# Designing a nanobody against a Bacillaceae HNH motif protein

A phenylalanine in a target loop lies at the heart of this site, met by side chains from both CDR1 and CDR2 of the starting nanobody. The target is an HNH endonuclease signature motif containing protein from Bacillaceae.

Target sequence: MKFELQPYSKEQQLAGHQREKDTPKYKPKRFNRRKRQTKKVDYKGIKIPSRAKRSEFTLKDKQKIIELYGDGCLFCYSPYVEYHHRKFRSGLGRNNPRNGAPLCNLHHRQVHEQPELAEKLREEARERFSEDYFKDKYDLWKEGKIERPTDELFERFFEGVEKVD

Starting nanobody: EVQLQASGGGLVQAGGSLRLSCAASGSDFFVILWAWYRQSPGKERELVAKSFGRSISYADSVKGRFTISNDAAKNTVDLQMNSLKPEDTAVYYCNADVLYKGGGGYVIDNVWGQGTQVTVSS

Predicted complex (target, then binder):
Amino acid sequence: MKFELQPYSKEQQLAGHQREKDTPKYKPKRFNRRKRQTKKVDYKGIKIPSRAKRSEFTLKDKQKIIELYGDGCLFCYSPYVEYHHRKFRSGLGRNNPRNGAPLCNLHHRQVHEQPELAEKLREEARERFSEDYFKDKYDLWKEGKIERPTDELFERFFEGVEKVD
Amino acid sequence: EVQLQASGGGLVQAGGSLRLSCAASGSDFFVILWAWYRQSPGKERELVAKSFGRSISYADSVKGRFTISNDAAKNTVDLQMNSLKPEDTAVYYCNADVLYKGGGGYVIDNVWGQGTQVTVSS
Repeated sequence: MKFELQPYSKEQQLAGHQREKDTPKYKPKRFNRRKRQTKKVDYKGIKIPSRAKRSEFTLKDKQKIIELYGDGCLFCYSPYVEYHHRKFRSGLGRNNPRNGAPLCNLHHRQVHEQPELAEKLREEARERFSEDYFKDKYDLWKEGKIERPTDELFERFFEGVEKVD
Repeated sequence: EVQLQASGGGLVQAGGSLRLSCAASGSDFFVILWAWYRQSPGKERELVAKSFGRSISYADSVKGRFTISNDAAKNTVDLQMNSLKPEDTAVYYCNADVLYKGGGGYVIDNVWGQGTQVTVSS
């Protein structure tokens, strides 16, 4: 039996999920001429956060995952879970809670090691929440699926597509 | 490697209840997804209910009357069928996607149990 530390507790979480993985690594090389374009691209007058910020599950996102799937590992109910991105961060999987799966360390490793199991997780999300399950409010807004990138319109969009009893 | 054994069918009067059970057996496996299907004579096999962990869905024709549940520790899935109608008469099949350890690593497979007859008399 092995004991696992809590993965995202600010209370000393292990440096696990948040520091490895699919994070782009070209940003830090400072280098020169930045000033010309600082910025964030305005899209229709609204600033869009960085890619990294759009993929990180916040406490609120995790609470919503628990509402969708219950507390504990999806497959074995262990209370000690990590939050897996079904659509990987490297493939623009966002911090939409519907892109999250609560998995214990064992099953999280199996999902990363077994592409077909990872695809089963993606299939479940697509069936329940549509092909848009991994997108955030900015993605939906750019695609014309919601009028503004607000949390209210975002959640109403998914309330309209969810297939569950 | 993994086998499914369904039980619990039989004859019941309309308005009655039955509980189907399905157990998975084998070594070094776990069930990813459980499903119940049914097939009436002359019709195609149809999905009745499925359970992906705690994510559950039902066919419209059984919502509110049937309840699927699983026990991950026992590797079983049940289908509680209440308020049965003659239209529910069918052979019922359990089905599962399983992950098990083969000789060279893990394998995902879809496995069917034998059918069990449910007959609802008017």

Every structure and every effect on binding here is a computational prediction, not a measurement. Numbering is sequential along each chain, without an antibody scheme.

That phenylalanine is F75. Together with nearby L74 and the helix residues L117 and L121, it offers a hydrophobic surface to the binder's F30, I32 and F52. Around it, the target's K120, E127 and C-terminal D165 form salt bridges with the binder.

## Y58R

What happens when arginine replaces the binder's Y58 in CDR2?

Y58R is predicted to be helpful and is carried forward. The tyrosine rests against target D165 and makes a backbone hydrogen bond to it. Arginine also lies against D165 but forms a salt bridge, so pairing opposite charges probably explains the gain.

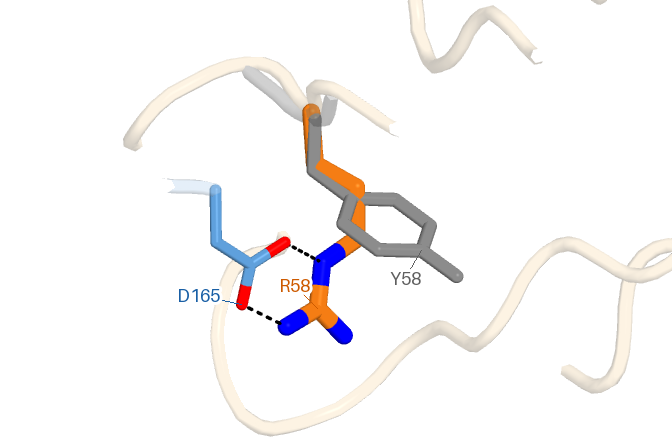
Y58R beside target D165, with the old side chain gray, the new one orange and target residues blue. The close-ups each come from a single predicted structure, whose polar contacts are dashed; the text follows the consensus of the predictions, so the two can differ.

## R58W

How does tryptophan compare with that arginine?

R58W is a predicted loss, so R58 stays. The indole ring still touches target D165 but cannot form the salt bridge. The pose also shifts: binder F30 and F52 pick up contacts while I32, A72 and I108 give some up, so the missing charge may be only part of the cost.

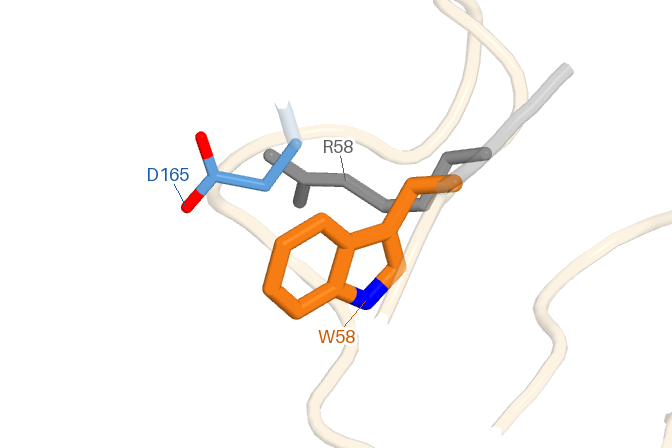
R58W beside target D165.

## I32L

Can leucine stand in for isoleucine in CDR1?

I32L is predicted to be very harmful, and I32 is kept. Isoleucine fits against target F75, L117 and K120. Leucine retains F75 and L117 but loses K120, and the shifted pose separates binder A72 from target Y77. Since these side chains are isomers, the position of the branch appears to matter more than hydrophobicity alone.

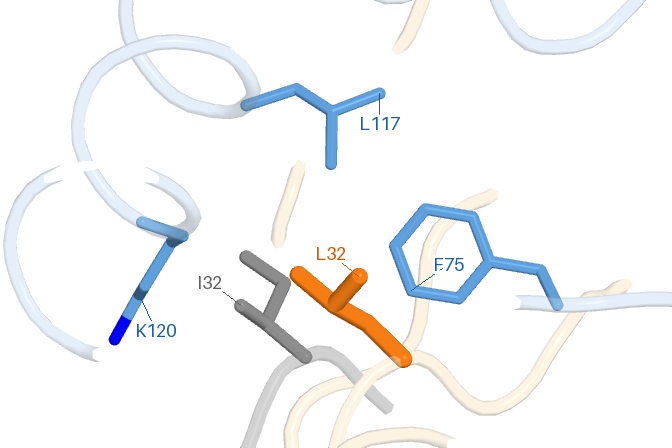
I32L among target F75, L117 and K120.

## F30T

What does a small polar residue do in place of CDR1's F30?

F30T is predicted to be harmless, but without a gain F30 remains. The ring lies against target F75, H107 and Q110. Threonine gives up Q110, keeps the others and hydrogen bonds to H107. That bond, along with new contacts from binder Y106 and I108, may offset the smaller surface.

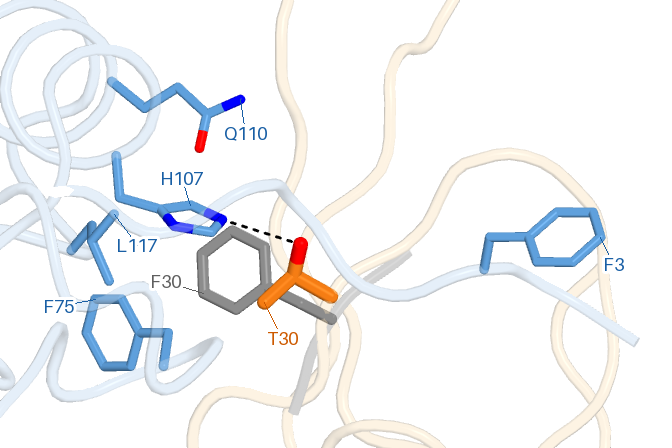
F30T with target F3, F75, H107, Q110 and L117.

## Y106K

What if CDR3's Y106 becomes lysine?

Y106K brings a predicted loss and is dropped. Tyrosine only grazes target Q110 and Q114, and lysine finds no lasting partner. Contacts elsewhere are both gained and lost, leaving no clear explanation. The ring may help shape CDR3.

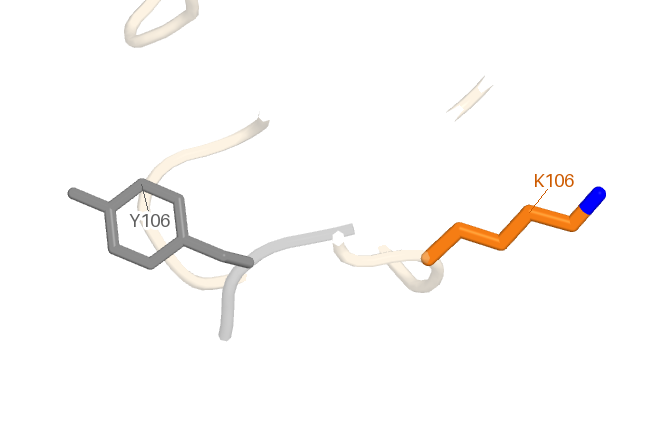
Y106K with the old binder laid onto the new pose and no target residue near enough to draw.

## F30W

How does a larger ring fare at binder position 30?

F30W is predicted to be harmful, so phenylalanine stays. Tryptophan keeps target H107 but trades F75 and Q110 for M1 and L106 as the pose moves. Both phenylalanine and threonine touch F75, which suggests that staying on this residue matters more than adding bulk.

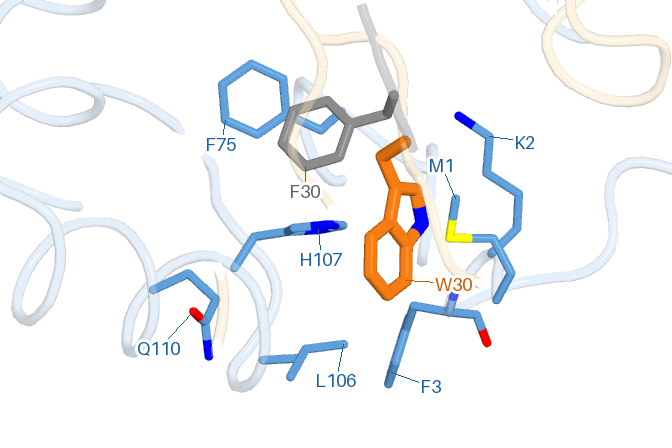
F30W with target M1, K2, F3, F75, L106, H107 and Q110.

## F52K

What comes of putting lysine at CDR2's F52?

F52K is a large predicted loss and is discarded. Phenylalanine nestles among target L74, F75, L121 and E124, whereas the lysine candidate cannot be placed reliably on the target. Although E124 offers an opposite charge, the surroundings are largely hydrophobic, and burying an ammonium group there is probably costly.

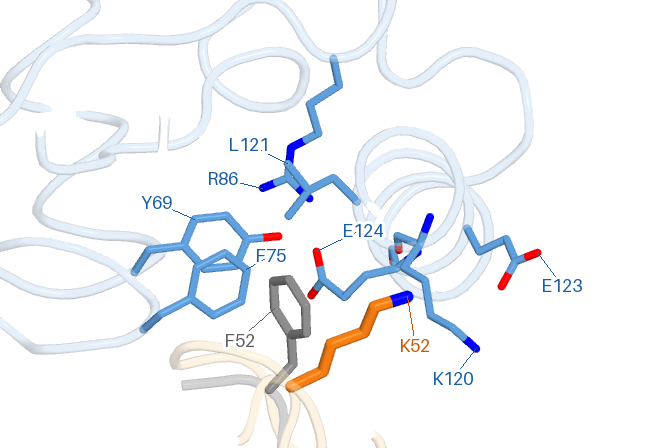
F52K laid onto the earlier design's pose, with target Y69, F75, R86, K120, L121, E123 and E124.

## R58Q

How does glutamine perform at binder position 58?

R58Q is predicted to be harmful, and arginine is retained. Glutamine is polar but shorter and uncharged, and it merely brushes target D165 where arginine forms a salt bridge. This supports the idea that charge and reach make R58 useful.

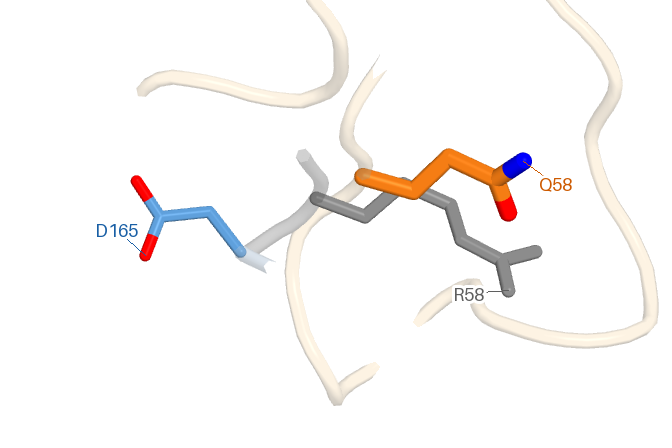
R58Q beside target D165.

## F29L

Does changing CDR1's F29 to leucine matter?

F29L gives a predicted gain and joins Y58R in the best design so far. Neither side chain has a steady hold on the target, but the pose shifts. Binder F52 reaches target K120, binder R54 forms a backbone-to-backbone hydrogen bond with target L74, and binder K63 bonds to the backbone of target V164. Binder A72 leaves target Y77. The benefit seems indirect, perhaps arising from how CDR1 settles.

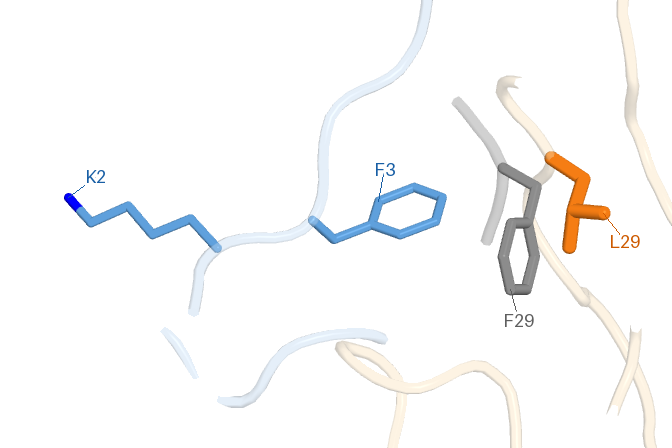
F29L with target K2 and F3.

## G104S

What is the effect of serine at CDR3's G104?

G104S is predicted to be harmless, with no advantage to carry forward. Neither glycine nor serine engages the target consistently, so a small side chain here probably has little to disturb or contribute.

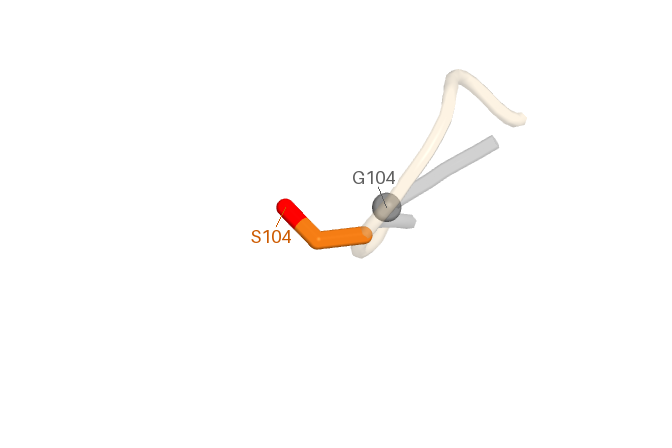
G104S, with no target residue near enough to draw.

## G53Q

What happens when CDR2's G53 becomes glutamine?

G53Q is predicted to be very harmful, and glycine stays. G53 lightly touches target L74 and F75, while the glutamine candidate has no dependable pose. There may be no room for a side chain, or the binder's turn may need backbone angles that glycine adopts most easily.

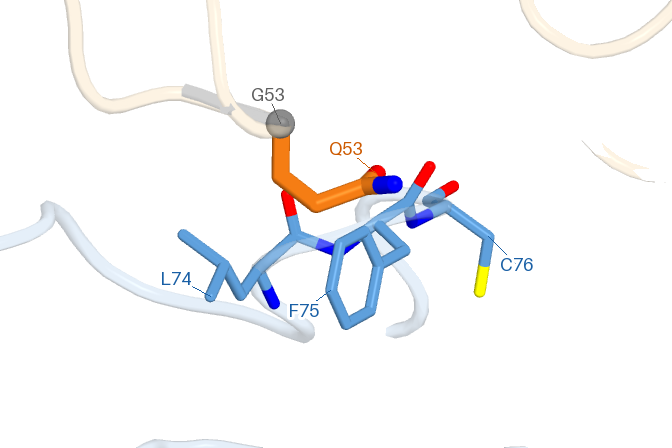
G53Q laid onto the earlier design's pose, with target L74, F75 and C76.

## G53Y

And what about tyrosine at the same position?

G53Y is also a large predicted loss and is set aside. An aromatic ring could in principle suit target L74 and F75, which glycine skims, yet no reliable complex emerges. Similar results from such different side chains point to space or backbone geometry as the likely limit.

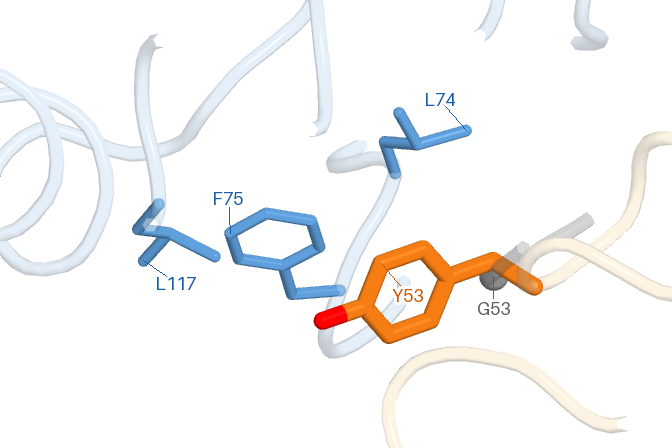
G53Y with target L74, F75 and L117.

## D28E

What does lengthening CDR1's D28 to glutamate do?

D28E is predicted to be neutral and is not adopted. Neither acid holds on to the target, and the charge is unchanged. Elsewhere, binder D97 gains packing against target K120 while binder R54 loses its hydrogen bond to the backbone of target D71, changes that may cancel.

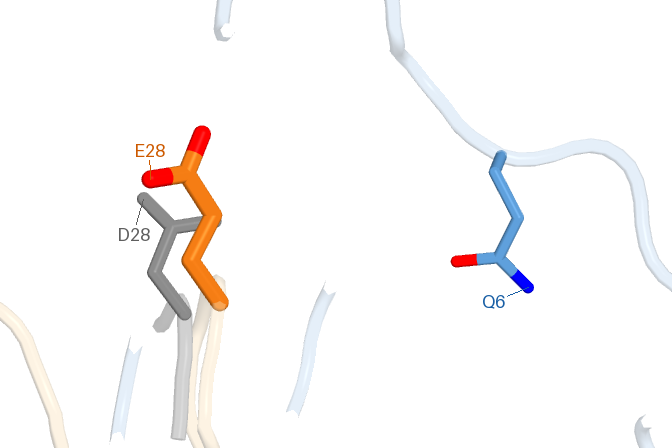
D28E with target Q6.

## R58Y

With L29 now in the binder, how does the original tyrosine fare at position 58?

R58Y is a predicted loss, so R58 remains. Arginine's salt bridge and backbone hydrogen bond to target D165 give way to a glancing touch, and binder K63 loses its bond to target V164. New contacts from binder S55 and I108 apparently do not compensate.

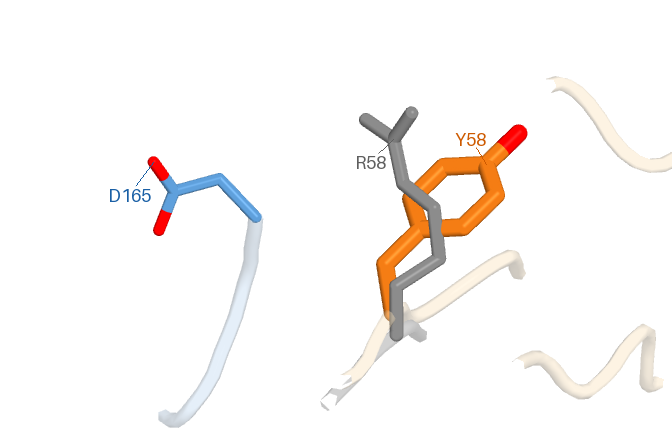
R58Y beside target D165.

## L99F

What follows when phenylalanine replaces CDR3's L99?

L99F is predicted to be helpful and is kept alongside F29L+Y58R. Leucine touches only target Q114, whereas the ring spans Q110, Q114 and L117. That broader packing plausibly drives the gain, though the pose also moves. Binder F30 gains target L117, and binder S55 hydrogen bonds to target R128. Binder F52 exchanges target F75 and K120 for Y69, and binder R54 loses its backbone bond with target L74.

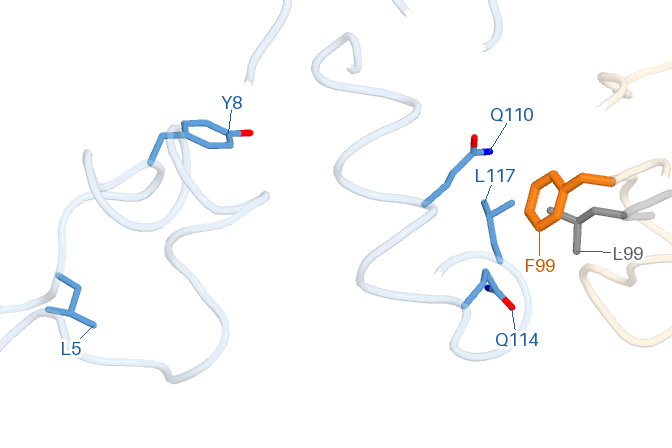
L99F with target L5, Y8, Q110, Q114 and L117.

## K50Y

How does tyrosine compare with CDR2's K50?

K50Y is predicted to be harmful, and lysine is kept. K50 forms a salt bridge with target E127, while tyrosine makes no persistent contact. Losing that charge pair is the likely cause, despite added packing between binder R58 and target D165.

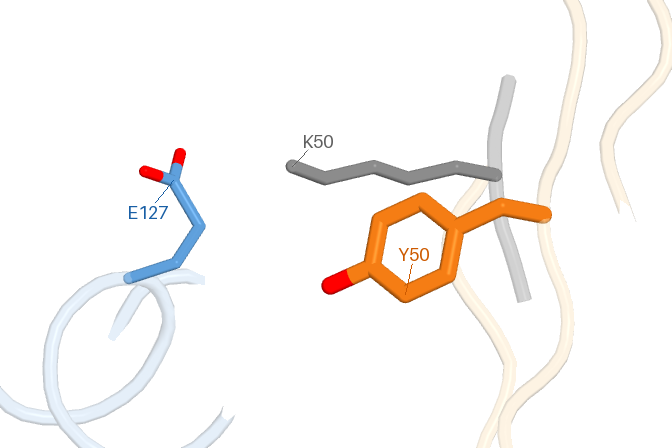
K50Y beside target E127.

## I108W

What does tryptophan do in place of CDR3's I108?

I108W produces a large predicted loss and is rejected. Isoleucine sits against target E116, L117 and K120. Tryptophan keeps the charged neighbors but loses hydrophobic L117. The pose shifts, and binder F52 leaves target Y69, although binder R54 and S55 gain contacts. The indole is probably too bulky to seat well on this helix.

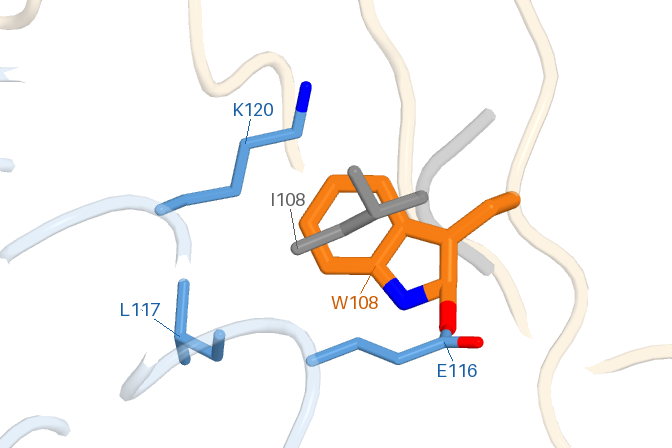
I108W with target E116, L117 and K120.

## F29L+Y58R+L99F

The best design overall carries F29L+Y58R+L99F. It shows a large predicted gain over the starting nanobody, and its interface is modelled with confidence.

Final sequence: EVQLQASGGGLVQAGGSLRLSCAASGSDLFVILWAWYRQSPGKERELVAKSFGRSISRADSVKGRFTISNDAAKNTVDLQMNSLKPEDTAVYYCNADVFYKGGGGYVIDNVWGQGTQVTVSS

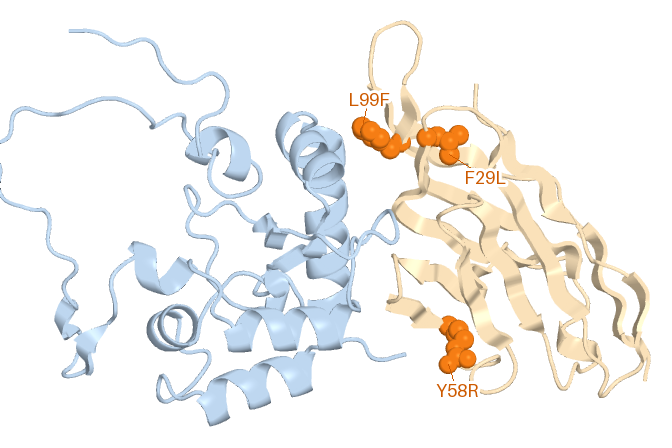
The whole final complex, with the target pale blue, the binder pale orange and the F29L+Y58R+L99F side chains as orange spheres.

## What does this target want from a binder?

The predictions favor closely fitted hydrophobic side chains over target L74, F75, L117 and L121. In the binder, that means isoleucine at 32 and 108, phenylalanine at 52, and glycine next door at 53. A phenylalanine at 99 extends the packing across target Q110, Q114 and L117. Binder position 30 accepts phenylalanine or threonine, both of which stay against target F75 and H107.

Around this core, the predictions favor complementary charges: binder R58 for target D165 and binder K50 for target E127. Binder D97 also pairs with target K120, though no substitution tests it. Away from firm contact, leucine is preferred to phenylalanine at binder position 29 and tyrosine to lysine at 106, while small changes at 28 and 104 make little difference.

The substitutions to avoid most are lysine at 52, large side chains at 53, leucine at 32 and tryptophan at 108. Tryptophan at 30 and the uncharged replacements tried at 50 and 58 bring smaller but clear predicted losses.